User: How can a small helical protein grip a site that mixes greasy side chains, polar strand backbone and charged arginines beside a glycine-rich loop? The target is a lipoprotein from Pseudomonadaceae, and the design is a 71-residue minibinder.

Target: MRTLLALILLASLTACAGKLPEPDPRLAWIDVAPLPGDTLMANRLNGKRWDDGRFFQVMPGKNELELRYQFEIRGGGGMFGAEPTRITCHMILRYDGFEAGRRYRVEARNAANQPRAWLLDDQGQVLARHEIFPRCGPF

Starting binder: QIEEIERIIFAQRFIKYVQKPIKKYKENNDGDDEEFYDFLYELYKKFLEKEGPQEYNIEFFYYLYYYLKNQ

Predicted structure:
């Protein structure tokens, strides 16, 4: 009796994890794919708050995606014995050709202290790059 | 060593570029760190457009901000 109840409770805890919605075939689906150690989240769609950081779903055609990309800077910080500083960047990607029923992906990385983000299709081809001057900083 | 000298020269030019704008900013503002960061960040973007490549180095700018904040 107690072991069965414990198993049911454990299963309930795993079922409380947020479930991704089913892709709508009339929309385009966009996965948000952070690298290990980085944070990458969907933040705004077409200037409006987007509620789930794990993905976007967008109308076909032109859309603007805003990501929150967070990473640490260290390296040159030895100038003042600096501890790692967490930097947040608002990365904006624009693409005109989203197609219904297709799956896309966004990725970001910080290479040589130059944060970058891309929109990729399901074959890994780059469709768009971030706006040249993202807003970045420790705030 | 040549890259270090170029970085120092670039930093000195940026510091000179922002001297008057910072003086005017401080006359009108009470030292909110985030507002000052954003003010400098806009000047940094304008300076990069003037001086060369449009991509920026976030670590380099962060340390320039830290230096200028503590003047």
């Amino acid at each position: 009796m107690r072991t069965l109840l414990a198993l049911i409770l454990l299963a309930s805890l795993t079922a409380c994890a947020g479930k991704l919605p089913e892709p709508d075939p009339r929309l385009a689906w966009i996965d948000v794919a952070p690298l290990p150690g980085d944070t990458l989240m969907a933040n705004r769609l077409n200037g409006k708050r987007w509620d789930d950081g794990r993905f976007f779903q967008v109308m076909p055609g032109k859309n603007e995606l805003e990501l929150r990309y967070q990473f640490e800077i260290r390296g040159g910080g030895g100038m003042f014995g600096a501890e790692p500083t967490r930097i947040t960047c608002h990365m904006i990607l624009r693409y005109d050709g989203f197609e219904a029923g297709r799956r896309y992906r966004v990725e970001a990385r910080n290479a040589a202290n130059q944060p970058r983000a891309w929109l990729l299709d399901d074959q890994g081809q780059v469709l768009a790059r971030h706006e040249i001057f993202p807003r970045c900083g420790p705030f | 060593q040549i890259e270090e000298i170029e970085r120092i020269i670039f930093a000195q030019r940026f510091i000179k570029y922002v001297q008057k704008p910072i003086k005017k900013y401080k006359e009108n503002n009470d030292g909110d760190d985030e507002e000052f960061y954003d003010f400098l960040y806009e000047l940094y973007k304008k300076f990069l457009e003037k001086e060369g490549p449009q991509e920026y180095n976030i670590e380099f700018f962060y340390y320039l901000y830290y230096y200028l904040k503590n003047q």

Model: It has to cover nonpolar surface while finding partners for the polar groups it buries. All structures and binding outcomes here come from computation, not measurement. Each mutant is compared with the parent sequence, the best design so far. Among the residues we discuss, F71 and higher numbers belong to the target, and lower numbers to the binder.

User: What does Y41G+E55W+I58G do?

Model: It is predicted to weaken binding. In the parent sequence, Y41 hydrogen-bonds to the target's P134 backbone, E55 pairs with R116, and I58 nestles against F71, I87 and C136. The mutant cannot be placed reliably. Glycine probably costs both packing and helix stability.

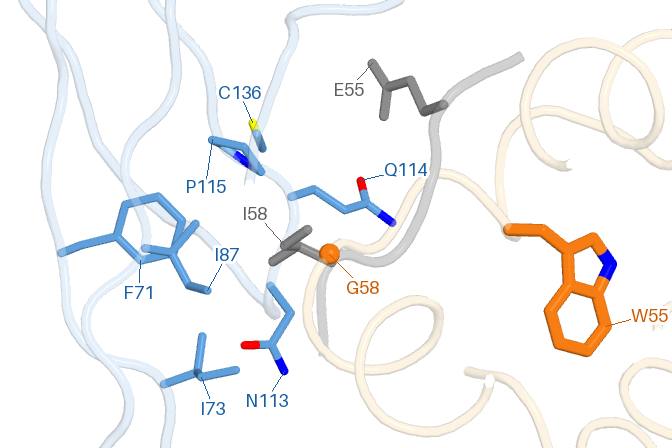
I58G and E55W overlaid on the parent sequence's pose near target F71, I87 and Q114, with old side chains gray, new ones orange and target residues blue. Each close-up shows one of several predicted models, with close polar atoms joined by dashes; the text goes by what most predictions agree on, which may be fewer bonds.

User: And Y37S+E59I+Y63F?

Model: The calculation disfavors it. Binder Y37 lies along target G137 to F139 and bonds to the C136 backbone, E59 bonds to N113 and G76, and Y63 touches G76. The new geometry is uncertain, but lost coverage and hydrogen bonding may both contribute.

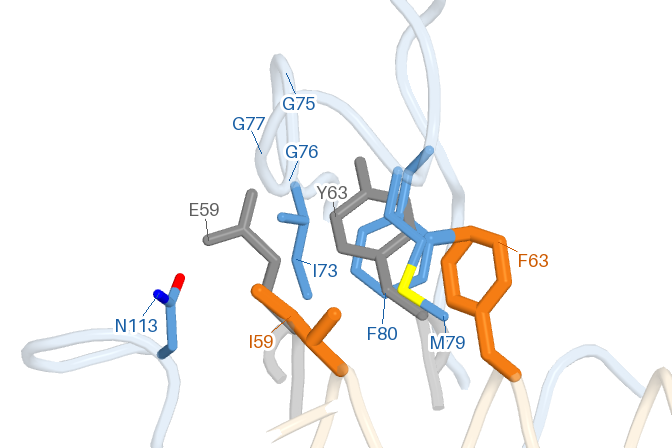
E59I and Y63F near target I73, G76 and N113.

User: What about Q1S+Q54N+N57D?

Model: This is a predicted gain and becomes the parent sequence. Positions 1 and 54 make no lasting contact before or after. In the loop, D57 rests against target N113, which N57 only grazes, while Y56 gains a backbone hydrogen bond to Q114 and loses packing on P134. The loop may sit better, though no edit is isolated.

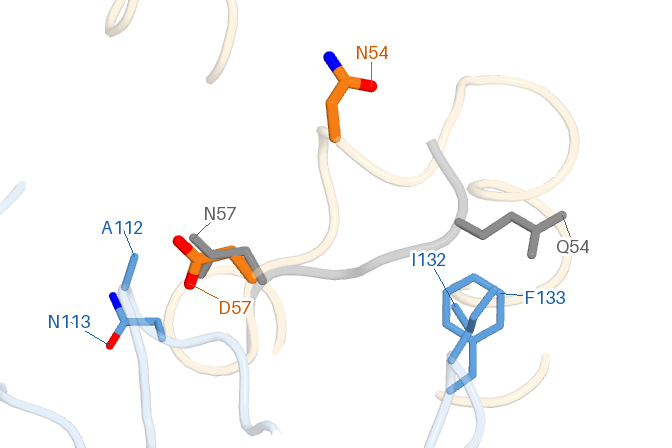
N57D and Q54N near target A112, N113 and F133.

User: How does I58V fare?

Model: It is computed to be unfavorable. Valine keeps this helix 3 position's contacts with target F71, C136 and N113, and even adds I87 and P115, so the contacts do not explain the result.

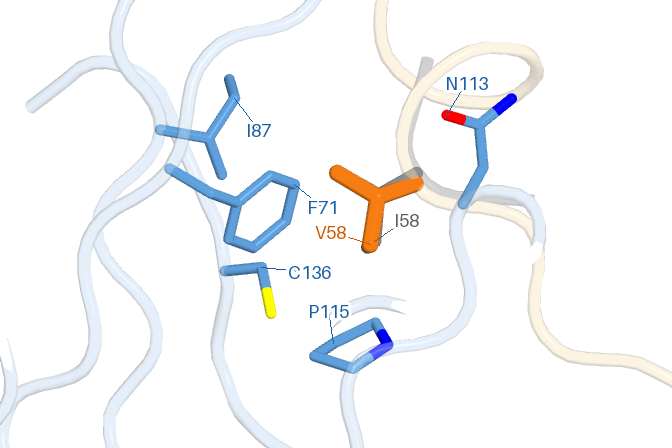
I58V among target F71, I87, P115 and C136.

User: And E59S?

Model: A large predicted loss. Binder E59 reaches from helix 3 to lie against target I73 and hydrogen-bond to N113. Serine is probably too short to do the same, although the mutant's placement is unresolved.

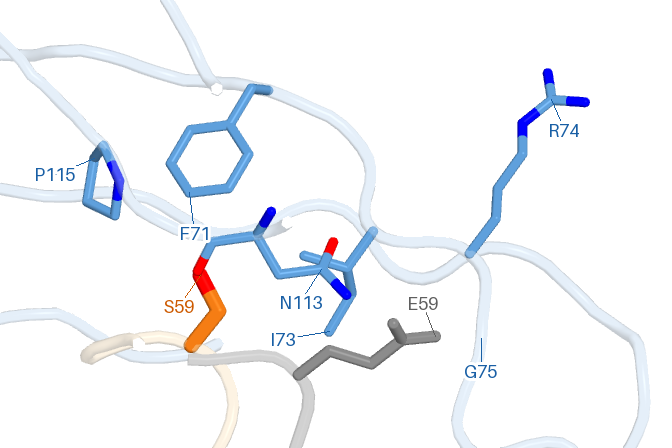
E59S near target I73, R74 and N113.

User: What happens with Y41Q+L48K?

Model: The pair is predicted to be very damaging. On helix 2, Y41 meets target P134 and R135, while L48 leans on F133. No trustworthy complex emerges, but polar replacements plausibly suit this patch less well than a ring and a leucine.

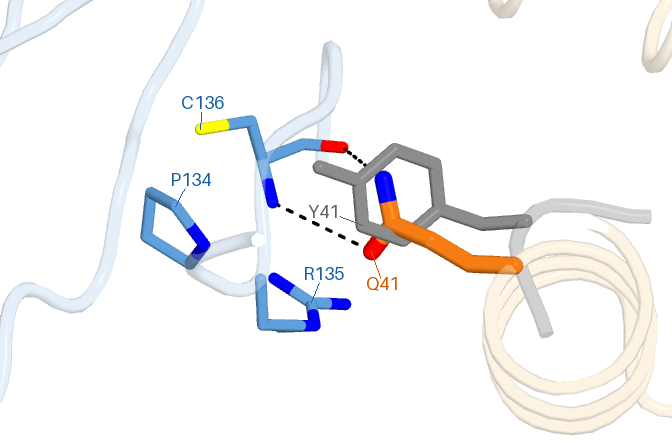
Y41Q beside target P134, R135 and C136.

User: And E59D+Y62R+Y63R?

Model: It is strongly disfavored by the calculation. Binder Y62 covers target I73, T85 and P138, and Y63 bonds to the R74 backbone. Arginines would bring charge to a largely nonpolar patch, and aspartate shortens the reach toward N113. Without a dependable structure, both explanations are inferences.

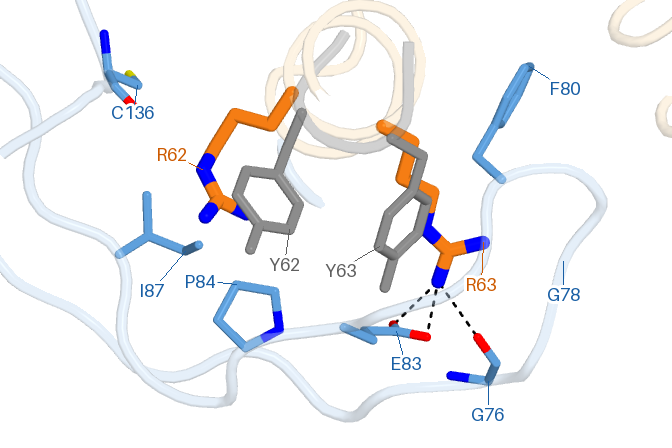
Y62R and Y63R near target G76, F80 and I87.

User: What about Y56F+I58V?

Model: Binding is predicted to weaken. The binder's loop residue Y56 lies against target Q114, P115 and F133, and the mutant's contacts are uncertain. Since I58V is unfavorable alone, the missing hydroxyl cannot be singled out.

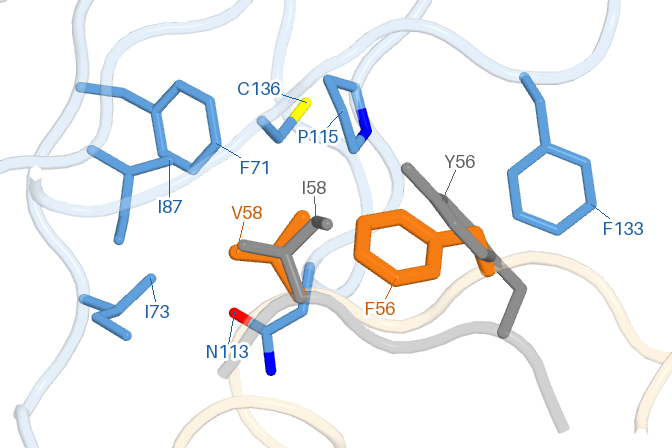
Y56F and I58V near target F71, P115 and F133.

User: And D57H?

Model: It is computed to be highly unfavorable. Binder D57 touches target N113 just ahead of helix 3. Aspartate and asparagine often cap the start of a helix, and histidine may do this poorly, but there is no reliable complex to show it.

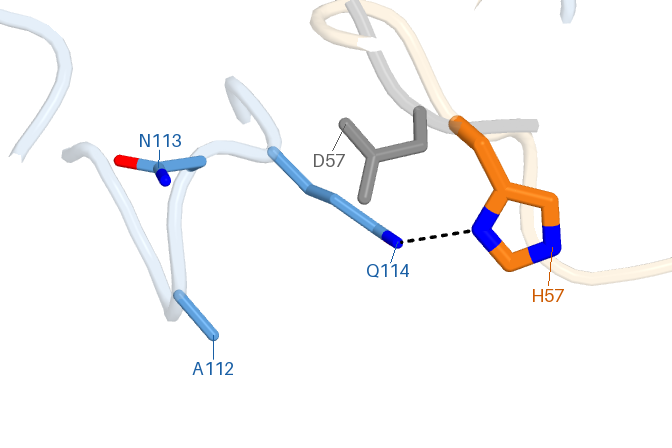
D57H beside target A112, N113 and Q114.

User: What does E49I+P53I+Y62M do?

Model: It is predicted to strengthen binding, and all three edits are carried forward. I49 presses on target F133, which E49 only brushes, and I53 now just reaches that ring. M62 keeps P138 but trades I73 and T85 for F80 and I87. Elsewhere, Y41 and Y56 gain hydrogen bonds to the target backbone, while D57 and E59 lose packing on N113. Better nonpolar coverage is a plausible shared cause.

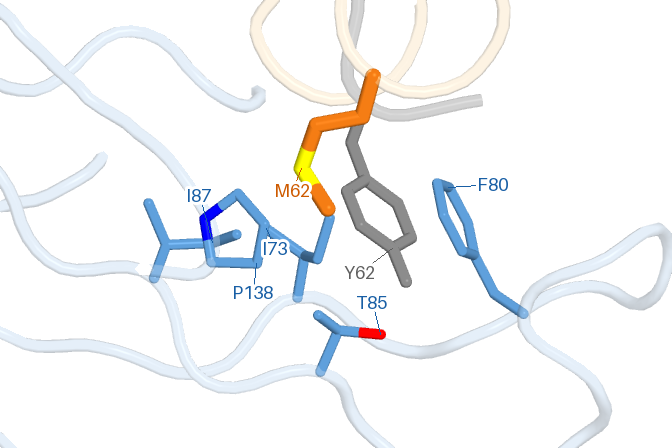
Y62M among target I73, F80, T85, I87 and P138.

User: How about E34H+L48K+I58R?

Model: The predicted loss is large, with no clear bound arrangement. In the parent sequence, E34 forms a salt bridge with target R135, L48 meets F133, and I58 sits against I87, P115 and C136. Removing the acid and putting charges on nonpolar surfaces could each hurt.

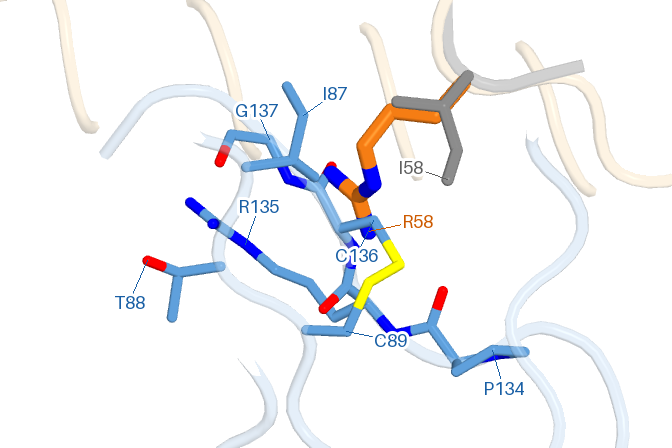
I58R overlaid on the parent sequence's pose near target I87, P134 and C136.

User: And E34L alone?

Model: It is predicted to weaken binding sharply. From helix 2, E34 touches target F139 as well as pairing with R135. Leucine could offer packing but no charge, which suggests the salt bridge matters, though the new contacts are unknown.

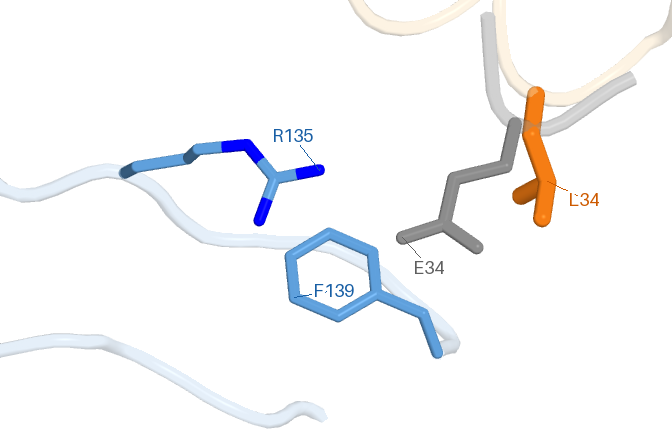
E34L beside target R135 and F139.

User: What about Y37A+Y41F+Y65L?

Model: The calculation strongly disfavors it and gives no firm placement. Binder Y37 spans target R135 to F139, Y41 bonds to the F133 and P134 backbone, and Y65 touches F139. Losing the broad Y37 ring is a likely cost, but the edits cannot be separated here.

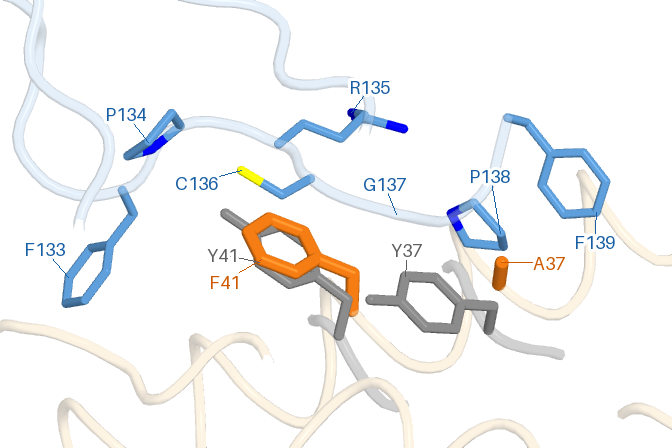
Y37A and Y41F along target F133 to F139.

User: And M62F?

Model: It is predicted to be very damaging. Methionine touches target F80, I87 and P138, whereas phenylalanine keeps only P138, and binder Y37 loses some packing too. A flexible chain seems to fit here better than a rigid ring.

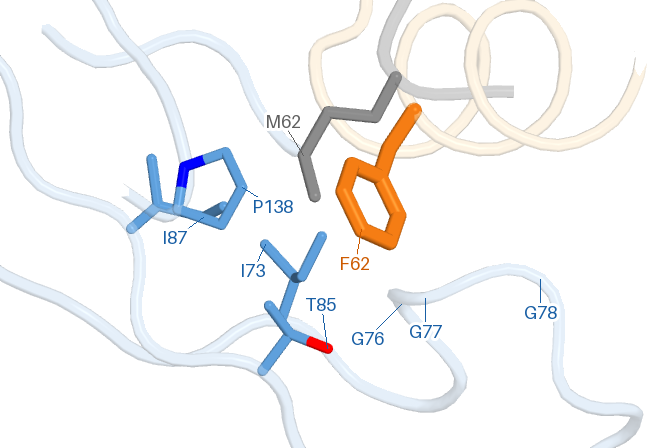
M62F near target I73, T85, I87 and P138.

User: How does I53L fare?

Model: It is predicted to be advantageous and joins the parent sequence. Either side chain only skims target F133 from the loop, though binder Y41 gains packing on P134. The direct contacts explain little, so the effect may come through loop shape.

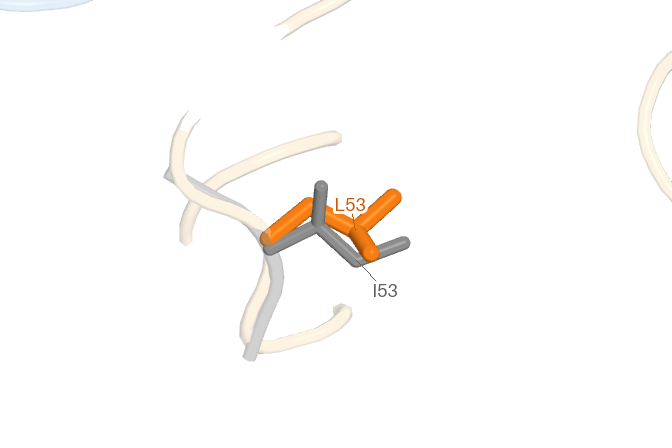
I53L, with no target residue close enough to be drawn.

User: What about I49A+E55D?

Model: A large predicted loss. Alanine scarcely reaches target F133, which I49 packs against. D55 gains a salt bridge with R116 and closer contact with Q114, but binder Y56 loses its hydrogen bonds to Q114 and C136. The new ion pair apparently cannot compensate.

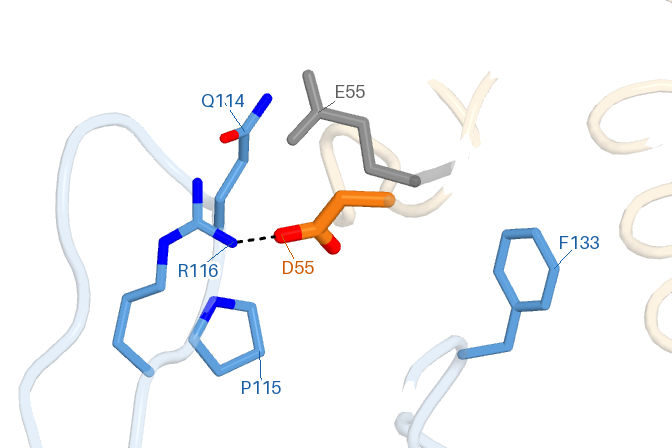
E55D near target Q114, R116 and F133.

User: And I5K+Y56F+E59A?

Model: It is computed to be highly unfavorable. Position 5, in helix 1, stays off the interface. Y56 touches target F133 and bonds to Q114, P134 and C136, whereas F56 merely rests on C136. A59 touches N113 but gives up I73, F80 and the bond to G76. Lost hydrogen bonding at either position may contribute.

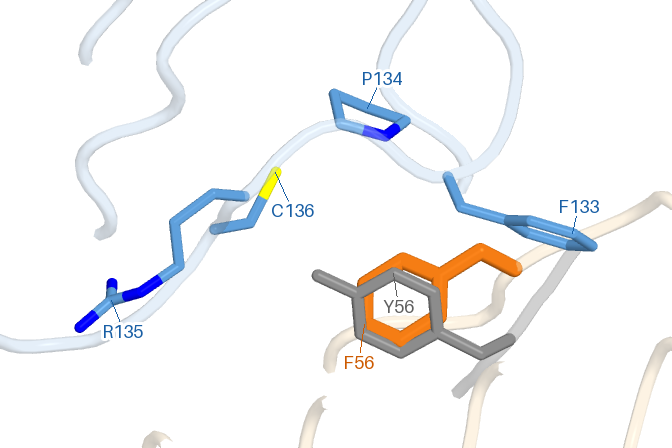
Y56F beside target F133, P134 and C136.

User: What does Y41F+I49V do?

Model: The pair is favored by the calculation and is kept. F41 gives up the hydrogen bond to target F133 but now packs against that residue as well as P134 and R135, while V49 draws back from F133. The ring at 41 thus appears to matter more than its hydroxyl, though neither edit is tested alone.

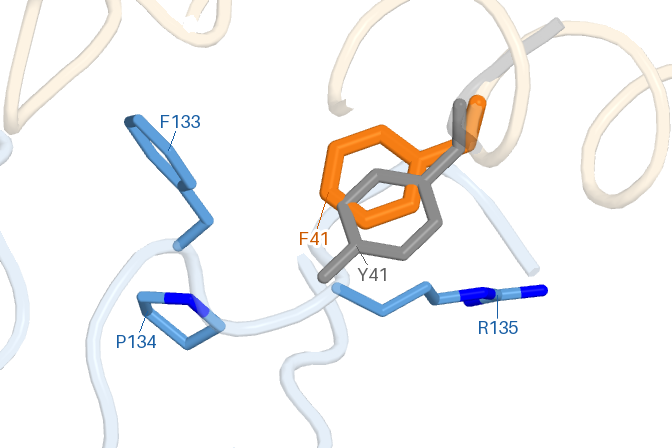
Y41F against target F133, P134 and R135.

User: Which design is best overall?

Model: That mutant, which is predicted to bind far better than the start. It carries Q1S+Y41F+E49V+P53L+Q54N+N57D+Y62M.

Final binder: SIEEIERIIFAQRFIKYVQKPIKKYKENNDGDDEEFYDFLFELYKKFLVKEGLNEYDIEFFMYLYYYLKNQ

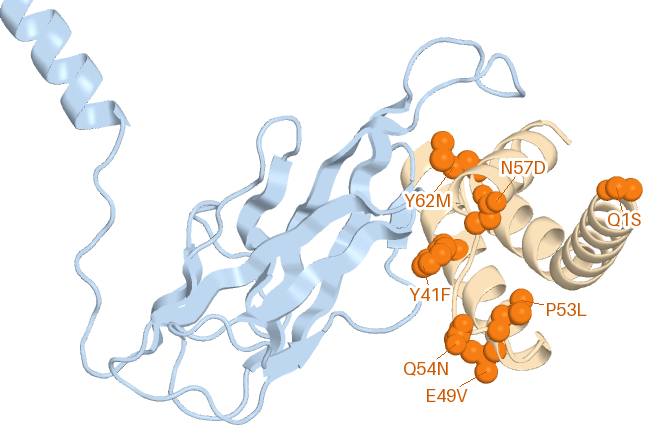
The final complex, with the target pale blue, the binder pale orange and side chains that differ from the start as orange spheres.

User: What does this target want from a binder?

Model: Along helix 2, the predictions favor an acid at 34 facing target R135, supported by the untested D38, with rings at 37 and 41 and nonpolar residues at 48 and 49 along the F133 to F139 stretch. In the loop, they favor L53, a Y56 that bonds to the target backbone, and aspartate over histidine at 57. On helix 3, they favor isoleucine at 58, a long glutamate at 59 beside target I73, and a flexible methionine at 62 against F80, I87 and P138.

Single edits support the preferences at 34, 53, 57, 58, 59 and 62, while the rest are inferred from combinations. The predictions argue against removing the acid at 34, shrinking 37, 58 or 59, placing phenylalanine at 62, or bringing positive charge onto the nonpolar patches.